# Mutating a minibinder against a fly gamma-glutamylcyclotransferase family protein

The starting design was a 90-residue minibinder with no clearly defined way of sitting on its target, a gamma-glutamylcyclotransferase family protein from Diptera. All structures and binding effects described here were computed, not measured.

Target sequence: MLRMSARVFVYGTLKSGEPNHHWLTKKENGHARFLGRGTTAVKFPLVVGTRYNIPFLLARPGDGNNIHGEIYEVDEAMFSKLDQLEDYPNYYDREEQTIRTETDGTMQCWLYLIRNFPEKMLSKPQLSSYHNTPDQPYSENYADSRPEDLVEDD

Starting binder: QDDEYEVWVSISELYEEDENGNIRKYYIFRITVYNLETDDKMGEVEQRMYLDEETGEVVSEILGIETKIPKKELYDILEKYAEELEKYVQ

In silico complex, binder last:
Amino acid sequence: MLRMSARVFVYGTLKSGEPNHHWLTKKENGHARFLGRGTTAVKFPLVVGTRYNIPFLLARPGDGNNIHGEIYEVDEAMFSKLDQLEDYPNYYDREEQTIRTETDGTMQCWLYLIRNFPEKMLSKPQLSSYHNTPDQPYSENYADSRPEDLVEDD
Amino acid sequence: QDDEYEVWVSISELYEEDENGNIRKYYIFRITVYNLETDDKMGEVEQRMYLDEETGEVVSEILGIETKIPKKELYDILEKYAEELEKYVQ
């Protein structure tokens, strides 16, 4: 059977072993197939908000790090579900970016990022790879929060 | 026959300068064939397509092939979906 697909690069809580990975594995959401690991060819700031420990990819290309993540091939239903989860285009936006794969050169993949964010988020430690930790666990209690609400003042 | 494989297609929309200096849209289809039972990748074809505005015909070029199954078998699979893919270009 022919199935239309998109390639999505995930760098945060949707990665294997991270808190939201289950959205990619639930059959009622659609189909997702792991294609491998990769790294963004363009640098981006990846920061973690301190209130709910949520990773944010900030739309400042050229700054920060080349970001490590995972590539999934998803069907239309799953892509629509991911848009819903990220509240695209209202909260997160998305764009295609070049991902350098570990084995097969490069791929064009969709990724989610925030274009409108408080400047102070750039002062947070900028990561190359996100991992949820027991010391600062990811929390789902951020529903309806704005980015500035998710980052505590120093 | 098709019960043996699952075929996935991703589409990229791109732009290039034609022979006359005009900008034309073209598509890159990445067609990946998986074994239905094992989920192993059995083959992948990267194919470029565009509509020739002067002739009304779809122009197609295979850019690359990787395959673990015989090429003839892969081409037979691709031929089955050729008309469906051309609809995206037209």
């Amino acid at each position: 059977m022919l199935r239309m697909s998109a390639r999505v690069f995930v760098y945060g809580t949707l990665k294997s072993g991270e808190p939201n990975h289950h959205w990619l594995t639930k059959k009622e959401n659609g189909h997702a197939r792991f294609l491998g690991r990769g790294t963004t060819a363009v640098k981006f700031p990846l920061v973690v908000g301190t209130r709910y420990n949520i990773p944010f990819l900030l739309a400042r290309p050229g700054d920060g790090n080349n970001i490590h993540g995972e590539i999934y091939e998803v069907d239309e239903a799953m892509f629509s579900k991911l848009d819903q989860l990220e509240d695209y285009p209202n909260y997160y936006d998305r764009e295609e970016q070049t991902i350098r794969t570990e084995t097969d050169g490069t791929m064009q993949c969709w990724l989610y990022l925030i274009r409108n964010f408080p400047e102070k988020m750039l002062s947070k430690p900028q990561l190359s790879s996100y991992h949820n930790t027991p010391d600062q666990p990811y929390s789902e209690n951020y529903a309806d929060s704005r980015p500035e609400d998710l980052v505590e003042d120093d | 026959q098709d019960d043996e494989y699952e075929v996935w297609v991703s589409i990229s929309e791109l732009y290039e300068e034609d022979e006359n200096g005009n900008i034309r849209k073209y598509y890159i289809f990445r067609i990946t064939v998986y074994n239905l039972e094992t989920d192993d990748k059995m083959g992948e074809v990267e194919q470029r397509m565009y509509l020739d505005e002067e002739t009304g015909e779809v122009v197609s070029e295979i850019l690359g092939i990787e395959t673990k199954i015989p090429k003839k078998e892969l081409y037979d699979i691709l031929e089955k979906y050729a008309e469906e893919l051309e609809k995206y270009v037209q």

Each mutant was built from, and compared with, the best design up to that point, called the parent.

## E66R

Introducing E66R into the binder's fourth strand increased its predicted affinity, and the mutant became the parent. The swap replaced a negative charge with a positive one. However, the starting design had no reliable placement and R66 made no consistent contact with the target, so contacts did not explain the gain.

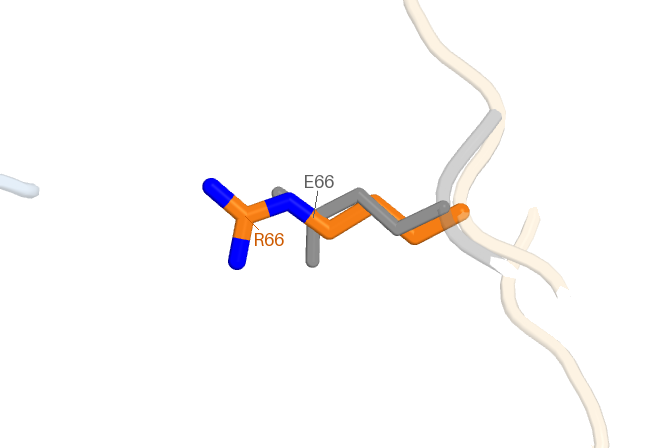
E66R, with no target residue near enough to draw; close-ups show the old side chain in gray, the new one in orange and target residues in blue. Dashes in these pictures mark polar contacts in a single prediction; the text goes by what most predictions agree on, which may be fewer bonds.

## S10T

In terms of predicted binding, S10T was a step backward. S10, on the binder's first strand, had hydrogen-bonded to the target's R7, whereas the mutant had no dependable docking position. Threonine keeps the hydroxyl but adds a methyl group, which may have been hard to accommodate. Serine stayed.

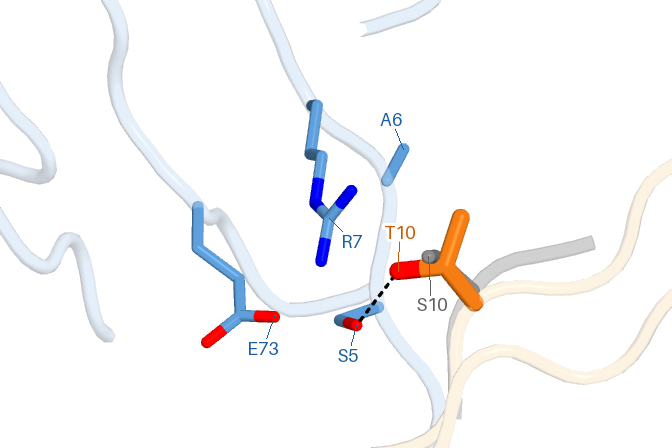
S10T beside the target's S5, A6, R7 and E73.

## Y34W

The short version for Y34W: likely better binding. On the binder's second strand, Y34 had rested against the target's R33 and hydrogen-bonded to E73. Tryptophan gave up that bond but touched both R33 and L35, suggesting that a broader ring covering nonpolar surface was worth more than the hydroxyl. The mutation was carried forward.

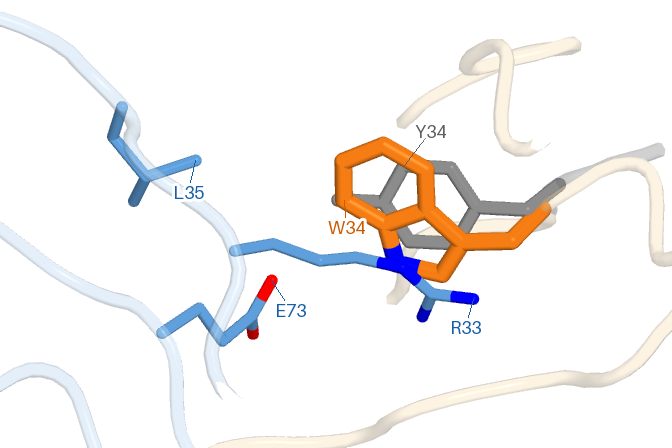
Y34W with target residues R33, L35 and E73.

## Y81R

The Y81R mutant was predicted to underperform the parent and was dropped. Y81, in the binder's first helix, had lain against the target's M1 and L2 and hydrogen-bonded to the M1 backbone. Arginine retained only the L2 contact. The binder's R30 gained a hydrogen bond to the backbone of the target's T106, but this apparently could not make up for losing an aromatic ring well suited to greasy neighbors.

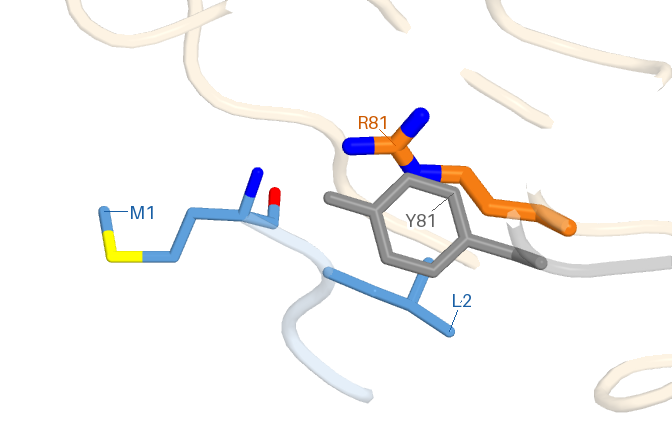
Y81R next to the target's M1 and L2.

## W8E

W8E brought a large loss in predicted affinity. From the binder's first strand, W8 had nestled among the target's R3, S5, H31, R33, E73, V74 and D75. With glutamate, the binder no longer had a well-defined position. The smaller side chain probably left this site unfilled while bringing negative charge near E73 and D75. Tryptophan was retained.

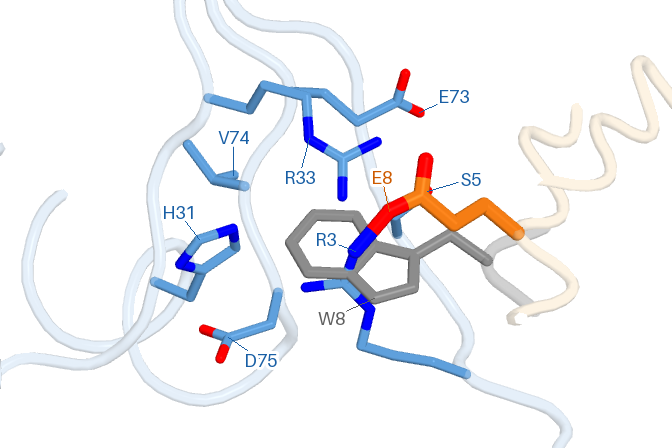
W8E amid target residues R3, S5, H31, R33, E73, V74 and D75.

## R66E

For R66E, the computed verdict was weaker binding. In the current parent, the binder's R66 leaned on D104, in a target loop, and formed a salt bridge with it. Restoring the original glutamate left no lasting contact, as one would expect of an acid facing another acid. Arginine remained.

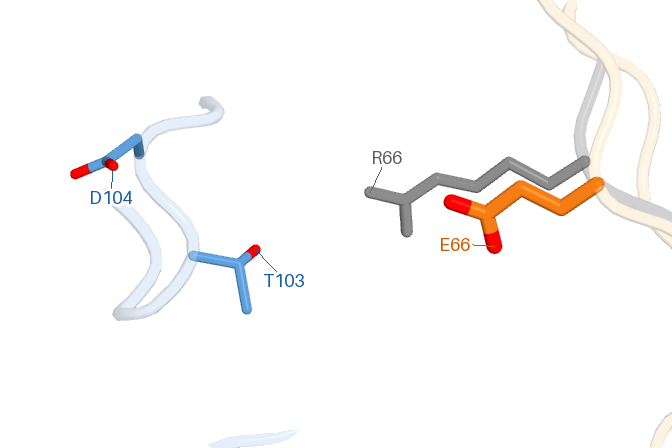
R66E near the target's T103 and D104.

## S12V

Putting S12V into the binder's first strand decreased its predicted affinity. S12 had hydrogen-bonded to the target's E96 and touched Q108. Valine touched both but could not supply the hydrogen bond, so it probably put a nonpolar group where the carboxylate needed a polar partner. The parent stood.

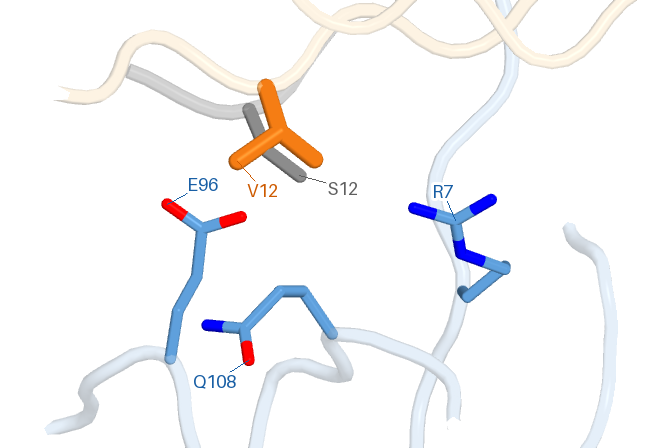
S12V with the target's R7, E96 and Q108.

## R30W

For modelled binding, R30W was an improvement, and it was adopted. R30, on the binder's second strand, had pressed against the target's R7 and M107, placing two positive charges close together. Tryptophan kept both contacts and presumably removed the repulsion. Its ring is also a natural partner for both arginine and methionine.

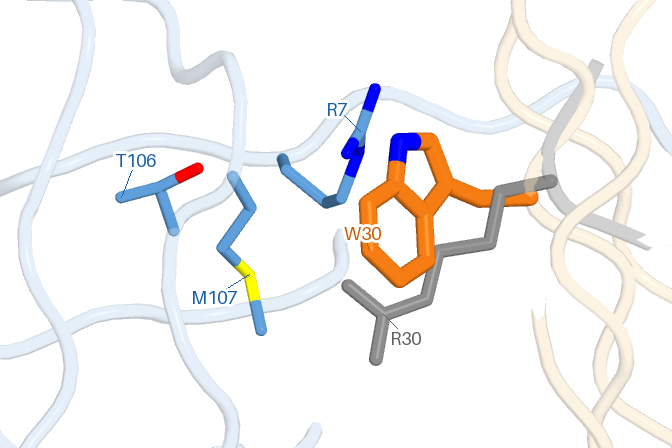
R30W alongside target residues R7, T106 and M107.

## I11V

I11V came down to likely no change in binding. On the binder's first strand, I11 had packed against the target's M4, while the shorter valine only grazed M4 and E96. Close packing here seemed to matter little, at least over a difference of one carbon. Isoleucine stayed.

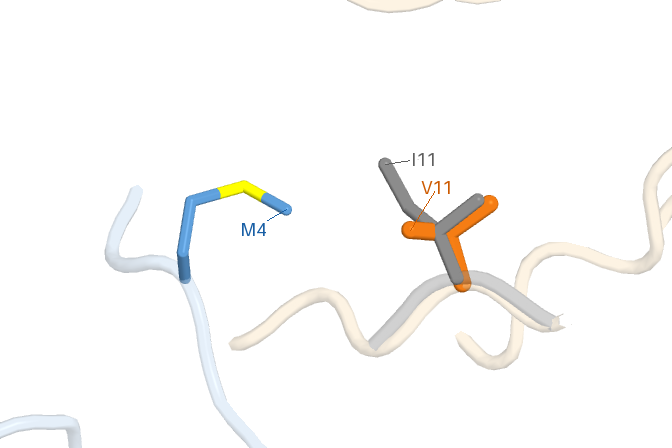
I11V next to the target's M4.

## D39E

The D39E mutant was predicted to perform much like the parent, which was kept. D39, in a binder loop, had formed a salt bridge with the target's R33, and the longer glutamate found no stable partner. That bridge may have contributed little, as is common for ion pairs on flexible loops.

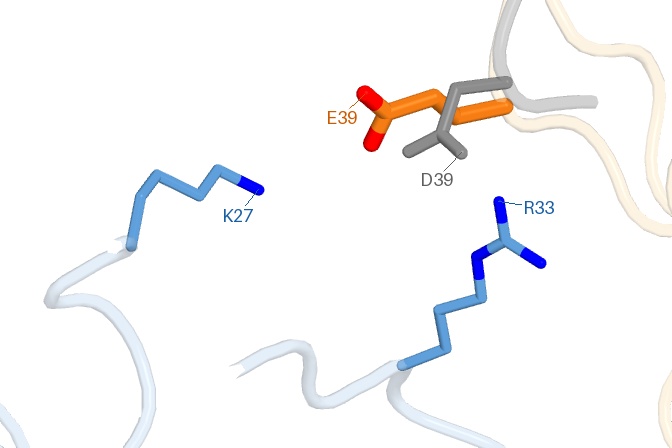
D39E with the target's K27 and R33.

## R66K

R66K gave roughly the same predicted affinity as the parent. Lysine on the binder's fourth strand preserved the salt bridge to the target's D104, though not arginine's additional packing. Together with the glutamate results, this suggested that positive charge mattered more than side-chain shape. R66 was kept.

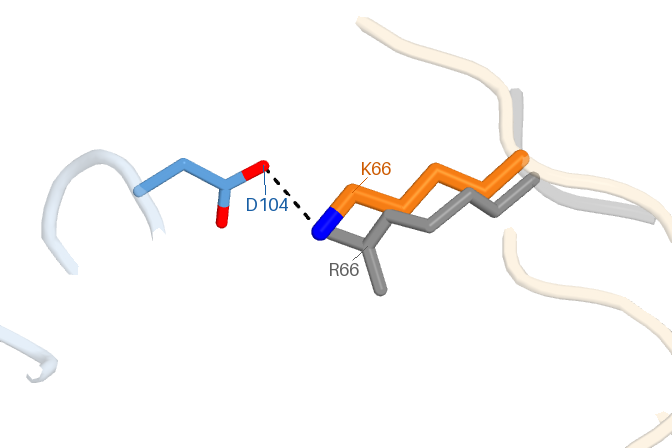
R66K beside the target's D104.

## E6H

The computed call on E6H was much weaker binding, and it was discarded. E6, on the binder's first strand, had lain along the target's R3 and formed a salt bridge with it. Histidine, usually uncharged, held no steady contact, and the binder's R66 also stopped packing against the target's D104. This charge pair may therefore have helped position the whole binder.

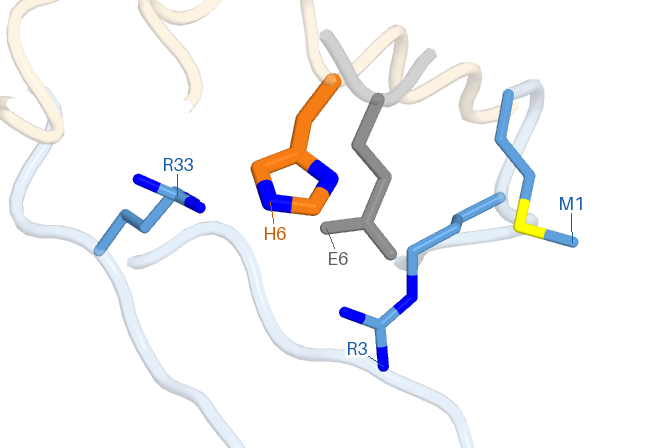
E6H near target residues M1, R3 and R33.

## V9A

Introducing V9A into the binder's first strand raised its predicted affinity, making this mutant the parent. V9 had touched the target's L2, while its backbone hydrogen-bonded to the backbones of R3 and S5 and to the S5 side chain. Alanine kept those bonds and touched M4 instead of L2. The smaller side chain may have let the paired strands settle more comfortably, though the contacts alone did not establish this.

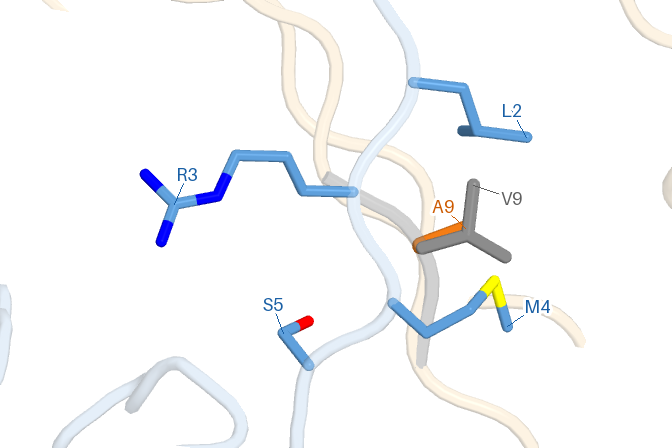
V9A with the target's L2, R3, M4 and S5.

## W8Y

In predicted binding, W8Y was a step down from the parent. Tyrosine at binder position 8 still reached the target's R3, S5, R33 and E73 but lost tryptophan's contacts with H31, V74 and D75. As with glutamate, incomplete filling was a plausible cause, although the aromatic replacement cost less. W8 stayed.

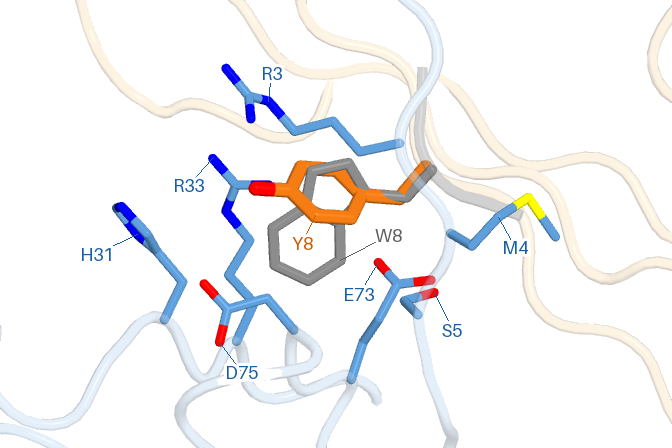
W8Y among target residues R3, M4, S5, H31, R33, E73 and D75.

## W34Y

The upshot of W34Y was likely worse binding, so the reversion was dropped. Tyrosine hydrogen-bonded to the target's R33 and E73 and still lay against R33, but lost L35. The binder's S10 also lost contact with the target's A6, and its T32 lost a hydrogen bond to E73. Once again, tryptophan's wider coverage appeared to outweigh tyrosine's hydrogen bonding.

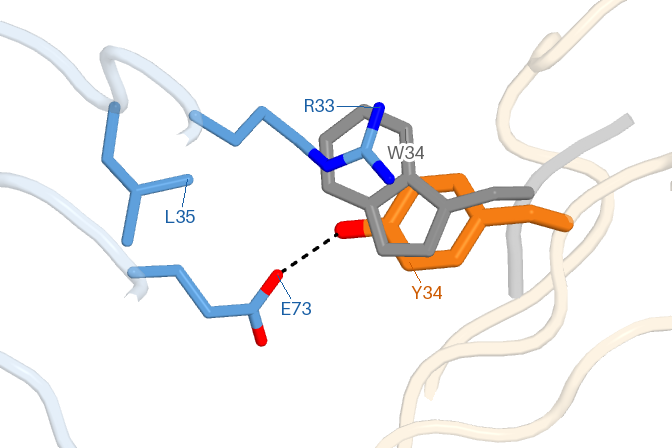
W34Y beside the target's R33, L35 and E73.

## S12I

The S12I mutant fell far short of the parent in predicted binding and was not kept. Like valine, isoleucine touched the target's E96 and Q108 without serine's hydrogen bond. In addition, the binder's S10 lost its hold on the target's A6 and R7, and its W30 came away from M107. The extra bulk probably disturbed neighboring contacts, compounding the loss of the hydroxyl.

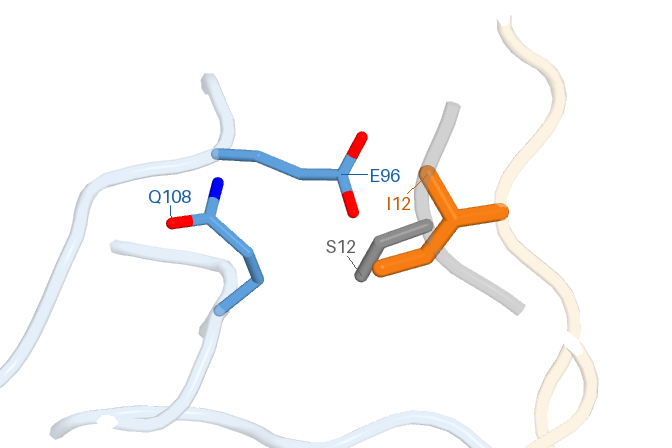
S12I with target residues E96 and Q108.

## The resulting design

The best design was V9A/R30W/Y34W/E66R. It was predicted to bind far better than the starting design and had a confidently modelled interface.

Final binder: QDDEYEVWASISELYEEDENGNIRKYYIFWITVWNLETDDKMGEVEQRMYLDEETGEVVSEILGIRTKIPKKELYDILEKYAEELEKYVQ

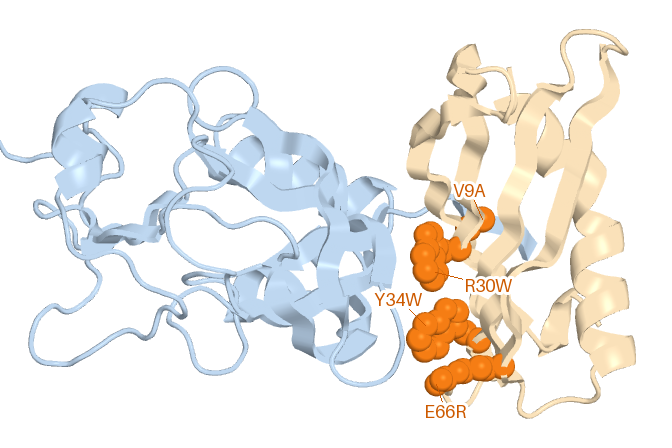
The whole final complex, with the target in pale blue, the binder in pale orange and side chains that differ from the start as orange spheres.

## What this target wants from a binder

The predictions favored a binder that pairs a strand with the target's N-terminal strand, here through backbone hydrogen bonds from binder positions 7 and 9 to the target's M1, R3 and S5. Along that binder strand, they favored an acid at 6 facing the target's R3 and R33, tryptophan at 8 and a small alanine at 9. Serine suited both 10 and 12, offering hydrogen bonds to the target's R7 and E96.

Around this core, the models preferred aromatic side chains: tryptophan at binder position 30 against the target's R7 and M107, tryptophan at 34 across R33 and L35, and tyrosine at 81 against M1 and L2. Either arginine or lysine at 66 complemented the target's D104. Binder positions 11 and 39 tolerated the conservative swaps tried.

The predictions argued against shrinking the binder's tryptophans at 8 and 34, replacing its serines at 10 and 12 with branched side chains, or removing the acid at 6 or the ring at 81. They also disfavored like charges facing each other, whether arginine near the target's R7 or glutamate near its D104.